# Tuning a minibinder against 16S rRNA aminocarboxypropyltransferase

The target is 16S rRNA aminocarboxypropyltransferase from Pyrodictium sp.

Target sequence: MKIYAMYFRHDDPRKNTLAKLARHDIVKIVYRMPTNIVVLDPLTHYPLSPLDRNIIANRGLGLIDCSWKKVWQVYGKLKVGIRRRLPVLFAANPINYAKPYILSSAEAIAAALYITGFRKEAHKILSLFKWGHTFFELNADLLNAYSKAKTVNDLIAIECEIVEKIAGEKLECKIETLASIVQKIARASLA

Starting binder: MSLRDKFFERLKAFLKRFFLSRGNIDEALKAAEKFKENIPETFSPELRKILEEIIEELRRERR

Modelled complex:
């Protein structure tokens, strides 16, 4: 599995989950993202799904690590790769504990691998963190459901049930609508 | 039980355990109240409701 990351050093590297993965040779830190890989982008609209498995397996997975406070600034300038957002999941890391969508880099990578069928790799990545098992425990039902989706619309329908509950209102279950609402919810969580 | 209901029951249990890990019941209550205060009122009515349920349960358990 080829995993690439751009690291903006917006935090202490000794506490950064991506930096830990790099020290364990799980992730390669790069200055330029390879083209034609899947790049996790929390501000794009099209969700990651099991349909992305072959691109990830054959070409790789990318992530851009920056503080969530600066995410809109950083991602507005970067256009490389096949962009995918994760469907809504809940953080287990101590910084964003129980908050929707605002995952650590290690959680984001593990979720992407789990959803695309690389469960052993996902578990090995988060085994490096005391809270890592808790991420799978909390999100078990969601990760299982997302990983079995046969189409992007099936995945969106699953996510929509969760997002409607969080938002407290009925929503139109479409890619653009859910992406906008989830990103609004995430932005509010950071306030 | 639907996927949604199952997940949010798990989230409630997860949050309650998190607050209880802060110390005794009084420390858990303080943590829960602070967590609730730090959520913007417009963020998520359902998450706020879950927190209120946890706080009420912890208050009953303090006896």

Every structure and binding effect here is computed rather than measured.

## Helices 1 and 2 beside the target's Y97 loop

If F35W is tested, it should come out ahead of the starting design. In binder helix 2, F35 only grazes target Y97, whereas tryptophan rests against target K99. The larger ring probably reaches this loop more easily, offsetting a lost contact between binder L15 and target A98. This variant becomes the incumbent.

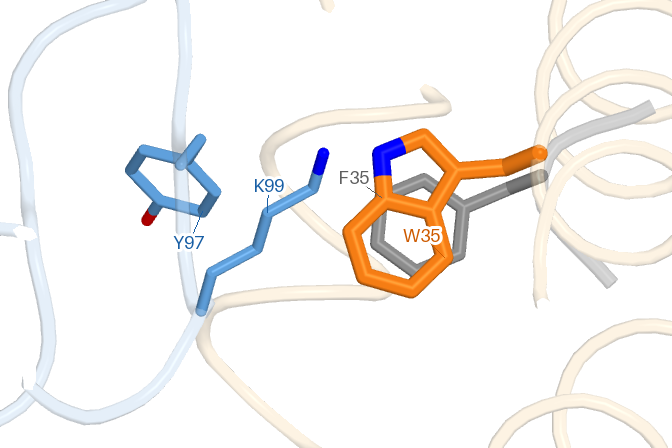
F35W beside target Y97 and K99, with the old side chain gray, the new one orange and target residues blue. The close-ups each come from a single predicted structure, whose polar contacts are dashed; the description keeps to bonds found in a majority of the models.

With F18H, the binder is predicted to underperform the incumbent. Both rings lie against target Y97 from helix 1, so the smaller, more polar histidine may simply cover it less well. Elsewhere, binder F14 and L15 gain contacts with the same loop while S44 slips off target I166, leaving no clear cause. The change is dropped.

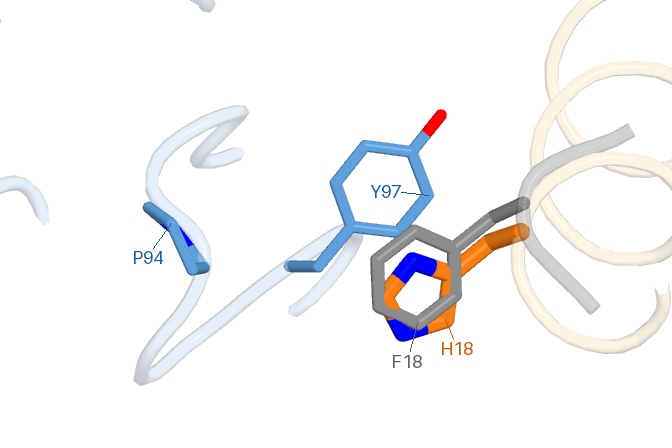
F18H near target P94 and Y97.

On this prediction, R4A+L11Y+F18H would make binding stronger. Alanine gives up the arginine's reach to target I162 and K165 but stays against E161, hydrogen bonding to it through the backbone. Binder L3 also bonds to E161, and binder D5 forms a salt bridge with target K165, perhaps helped by the removal of a neighboring positive charge.

Y11 keeps the leucine's contacts with target F90 and A98, loses L138 and adds a hydrogen bond to the A98 backbone. H18 remains against target Y97. This variant alone cannot apportion the credit, and all three changes enter the incumbent, including the histidine that fares worse by itself.

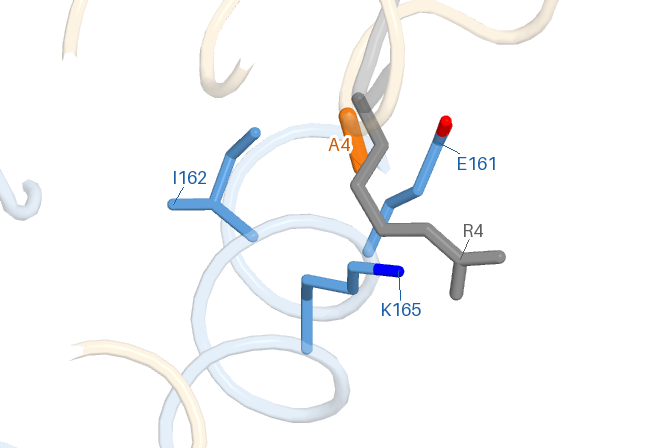
R4A with target E161, I162 and K165.

## The start of helix 1, near target D141 and E161

For variant K6R, predicted affinity is similar to the incumbent's. Arginine preserves the salt bridge to target D141 but loses the lysine's snug fit against it. Either positive side chain seems adequate opposite this aspartate, and K6 stays.

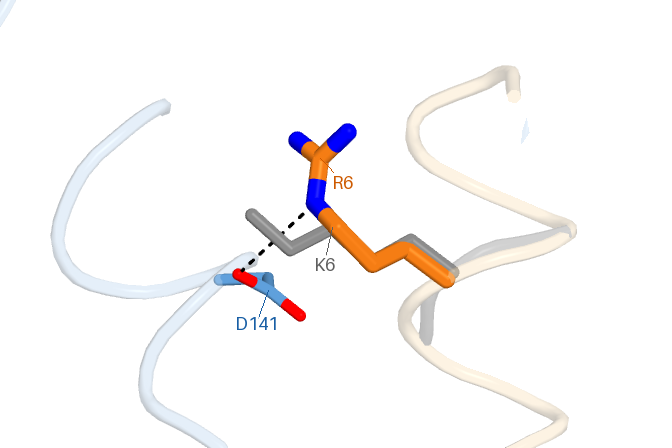
K6R opposite target D141.

Put to the test, L3K should finish far behind the incumbent. L3 leans on target D141 and makes a backbone hydrogen bond to E161, while lysine merely brushes E161. Binder K6 also loses its salt bridge to D141. Nearby acidic residues are no guarantee that lysine will fit: this spot appears to suit a nonpolar side chain, so L3 is kept.

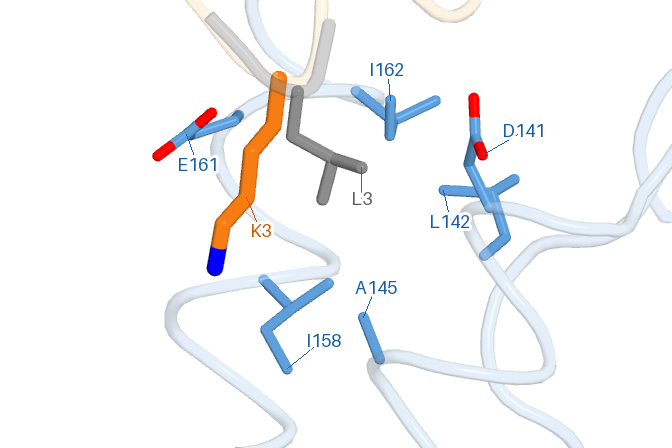
L3K among target D141, L142, A145, I158, E161 and I162.

The binder carrying A4M+K6R+L47F is expected to underperform the incumbent. M4 reaches target I162, but the backbone hydrogen bonds to E161 vanish, as does the salt bridge from binder D5 to target K165. In helix 3, F47 retains target I166 and loses P100. R6 still pairs with target D141 and is neutral alone, so suspicion falls on the added bulk at 4 or 47. None of these changes is kept.

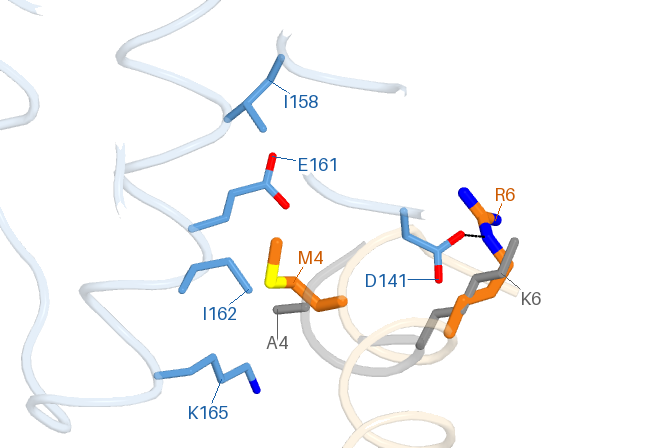
A4M+K6R with target D141, I158, E161, I162 and K165.

## The middle of helix 1, near target F90 and L138

By this prediction, F14W would weaken binding. Tryptophan covers target T134, E137 and L138 just as phenylalanine does, but the backbone hydrogen bond to target Y97 goes, and binder R10 comes away from L138. The bigger ring may nudge its neighbors without gaining new partners. The incumbent stands.

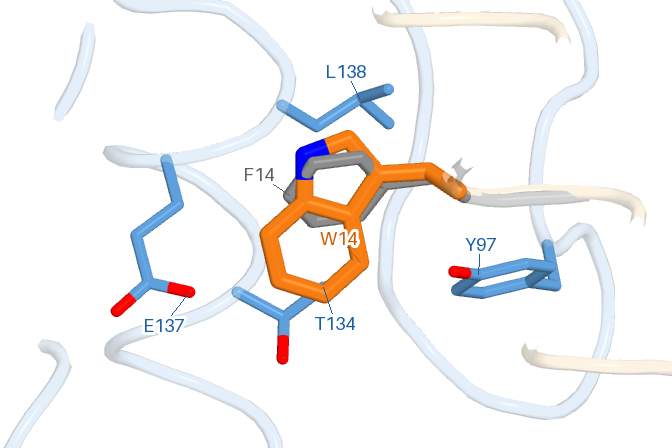
F14W with target Y97, T134, E137 and L138.

Variant Y11L has lower predicted affinity than the incumbent. Leucine touches target F90 and L138 but loses A98, including the hydrogen bond to its backbone. This reversal isolates one change from the earlier triple and supports keeping Y11, probably because tyrosine offers both a ring for F90 and a hydroxyl for the loop backbone.

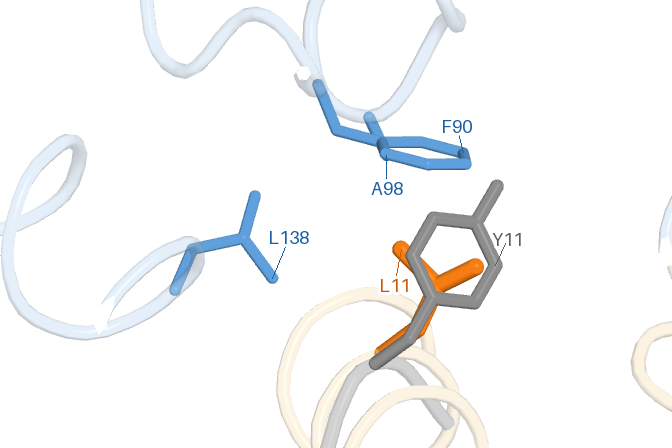
Y11L beside target F90, A98 and L138.

## The binder's loop and the interface rim

In a test, T42A should come out level with the incumbent. Neither threonine nor alanine holds a lasting target contact from this binder loop in these models, which fits the indifference. T42 stays.

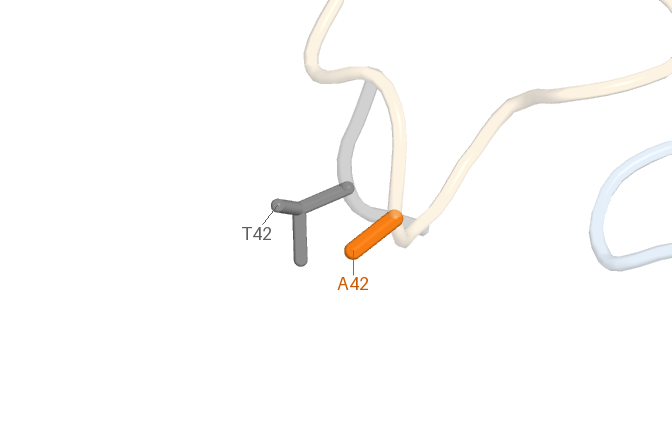
T42A, with no target residue close enough to draw.

With R17G, the binder is predicted to perform like the incumbent. R17 only skims target E137, and glycine has no stable partner, so there seems little to lose. Even glycine's usual cost in a helix is not apparent, but the change is not adopted.

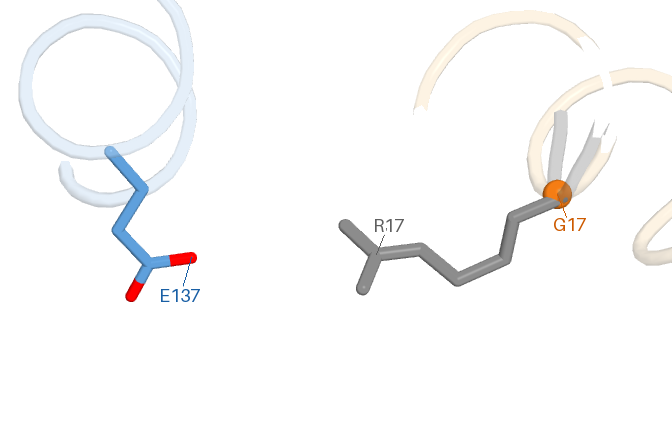
R17G near target E137.

On this prediction, W35Y would strengthen binding. The tryptophan, which sits against target A98 in the incumbent, gives way to a tyrosine that hydrogen bonds to the backbone of target Y97. Binder L47 also reaches target F90. As at position 11, an aromatic ring bearing a hydroxyl seems to suit this loop, whose backbone offers polar partners. Y35 joins the incumbent.

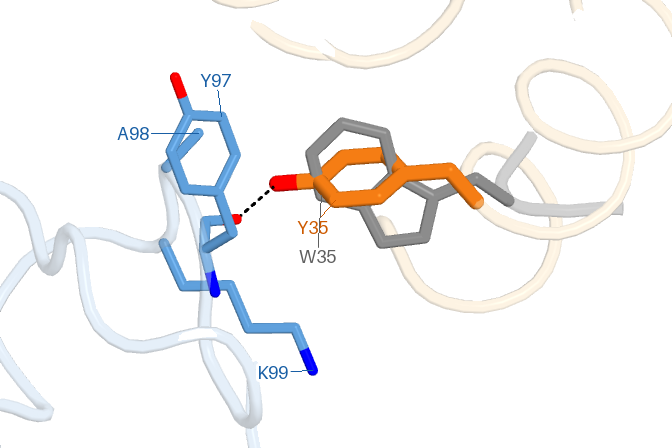
W35Y beside target Y97, A98 and K99.

## The hydrophobic center and its borders

For F7L+Y11F+L47D, predicted affinity is far lower than the incumbent's. The variant cannot be placed reliably on the target, so only the old contacts offer clues. Binder F7, Y11 and L47 all meet target F90, with F7 also on L142 and L47 on P100 and I166. Losing a ring, removing a hydroxyl and putting a charge in this greasy patch could each hurt. All are discarded.

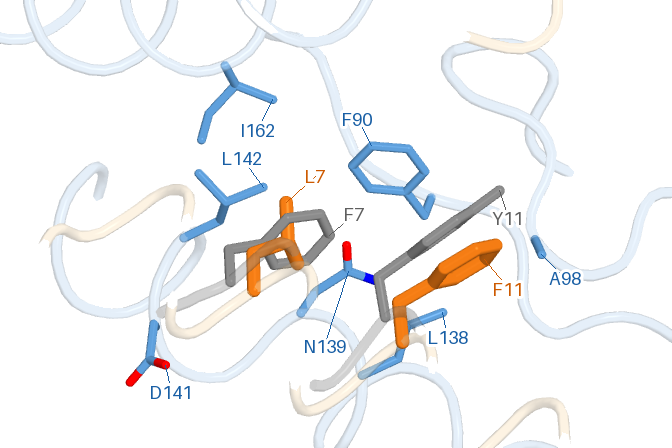
F7L+Y11F amid target residues including F90, A98, L138, L142 and I162.

If K6H+Y35V+L47V is tested, it should land far behind the incumbent. H6 hardly reaches target D141 and forms no salt bridge, V35 loses the bond to target Y97, and V47 lets go of target F90, P100 and I166. The shorter side chains plausibly fall short of their partners, though their separate costs are unknown. The incumbent is unchanged.

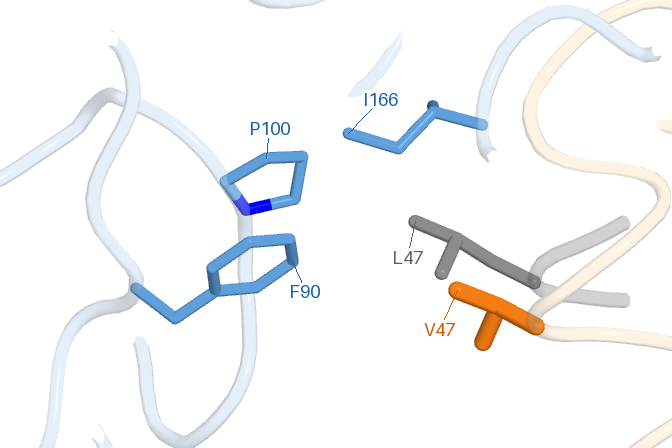
L47V with target F90, P100 and I166.

The E46V binder is expected to underperform the incumbent. In helix 3, glutamate lies along target K165 and I166, while valine keeps only K165, and binder L47 loses target F90. Glutamate's length, and perhaps its negative charge near the lysine, appear useful, so E46 remains.

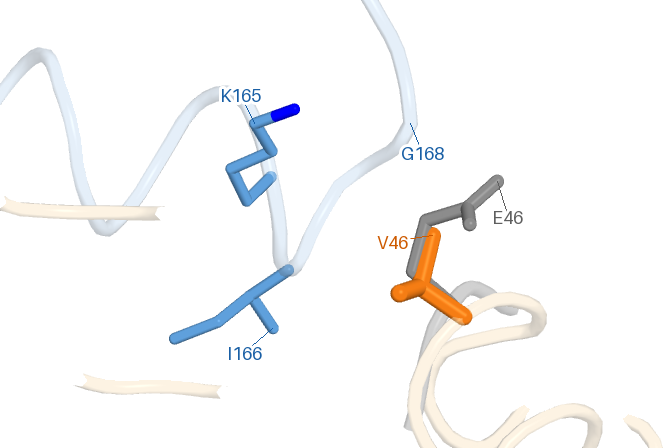
E46V near target K165, I166 and G168.

By this prediction, D5R+F8M+R10Q would make binding much weaker, and no dependable bound arrangement emerges. In the incumbent, D5 and R10 form salt bridges with target K165 and D141 respectively, while F8 nestles among target F90, I162, K165 and I166. The variant reverses one charge, removes another and trades a ring for a flexible chain. Any of these could be responsible, and none is retained.

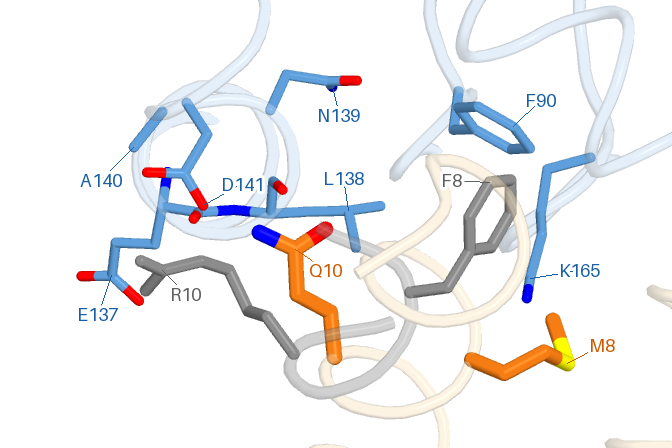
R10Q+F8M, laid onto the earlier design's pose, near target residues including F90, L138, D141 and K165.

Variant F14H has higher predicted affinity than the incumbent. Histidine stays on target T134 and L138 but leaves E137. Binder A4, F7 and Y35 gain close contact with target K165, I162 and Y97 respectively, although binder L3 loses its bond to E161 and binder L47 parts from F90. Given the tryptophan result, a smaller, more polar ring may let the helix settle better. H14 is carried forward.

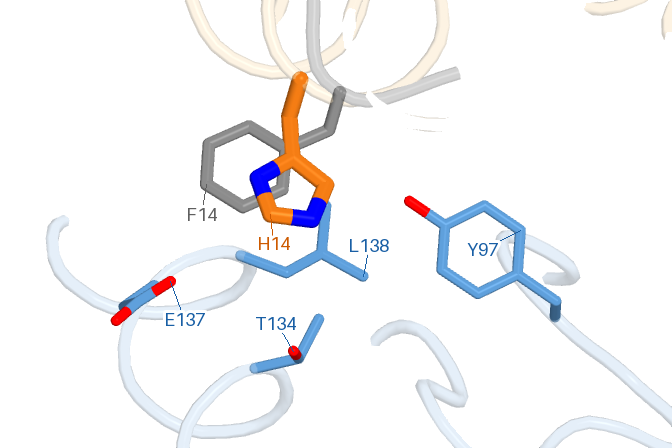
F14H with target Y97, T134, E137 and L138.

## The whole interface

The best design carries R4A+L11Y+F14H+F18H+F35Y. It is predicted to be far better than the start, and its interface is modelled with confidence.

Final binder: MSLADKFFERYKAHLKRHFLSRGNIDEALKAAEKYKENIPETFSPELRKILEEIIEELRRERR

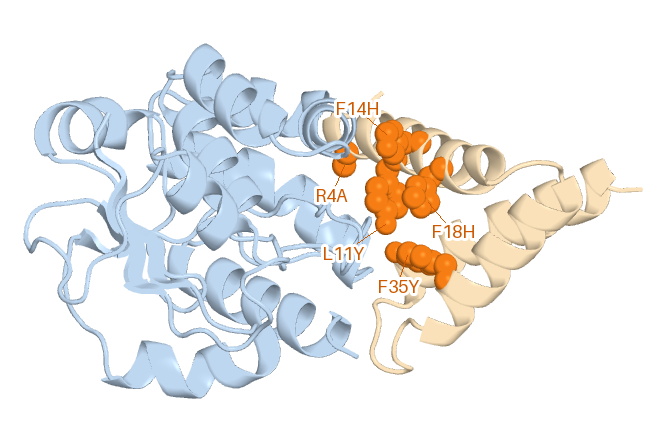
The final complex, with the target pale blue, the binder pale orange and side chains that differ from the start as orange spheres.

The predictions favor a hydrophobic center, with binder F7, F8 and L47 covering the patch formed by target F90, P100, L142, I162 and I166, although these binder positions are only varied in combinations. Single changes give firmer support for tyrosines at binder 11 and 35, which bond to the backbone of target A98 and Y97. They also favor leucine at binder 3, histidine at 14 and glutamate at 46. A4 and H18 belong to a successful combination but have no demonstrated benefit alone.

Around that center, the favored designs place binder K6 and R10 by target D141, and binder D5 by target K165. Binder 17 and 42 tolerate the changes tried, though T42 does bond to the backbone of target A188 in the final model. The predictions argue against lysine at binder 3, extra bulk at 14 and valine at 46, and against combinations that shorten or charge the central side chains or strip away the flanking salt bridges.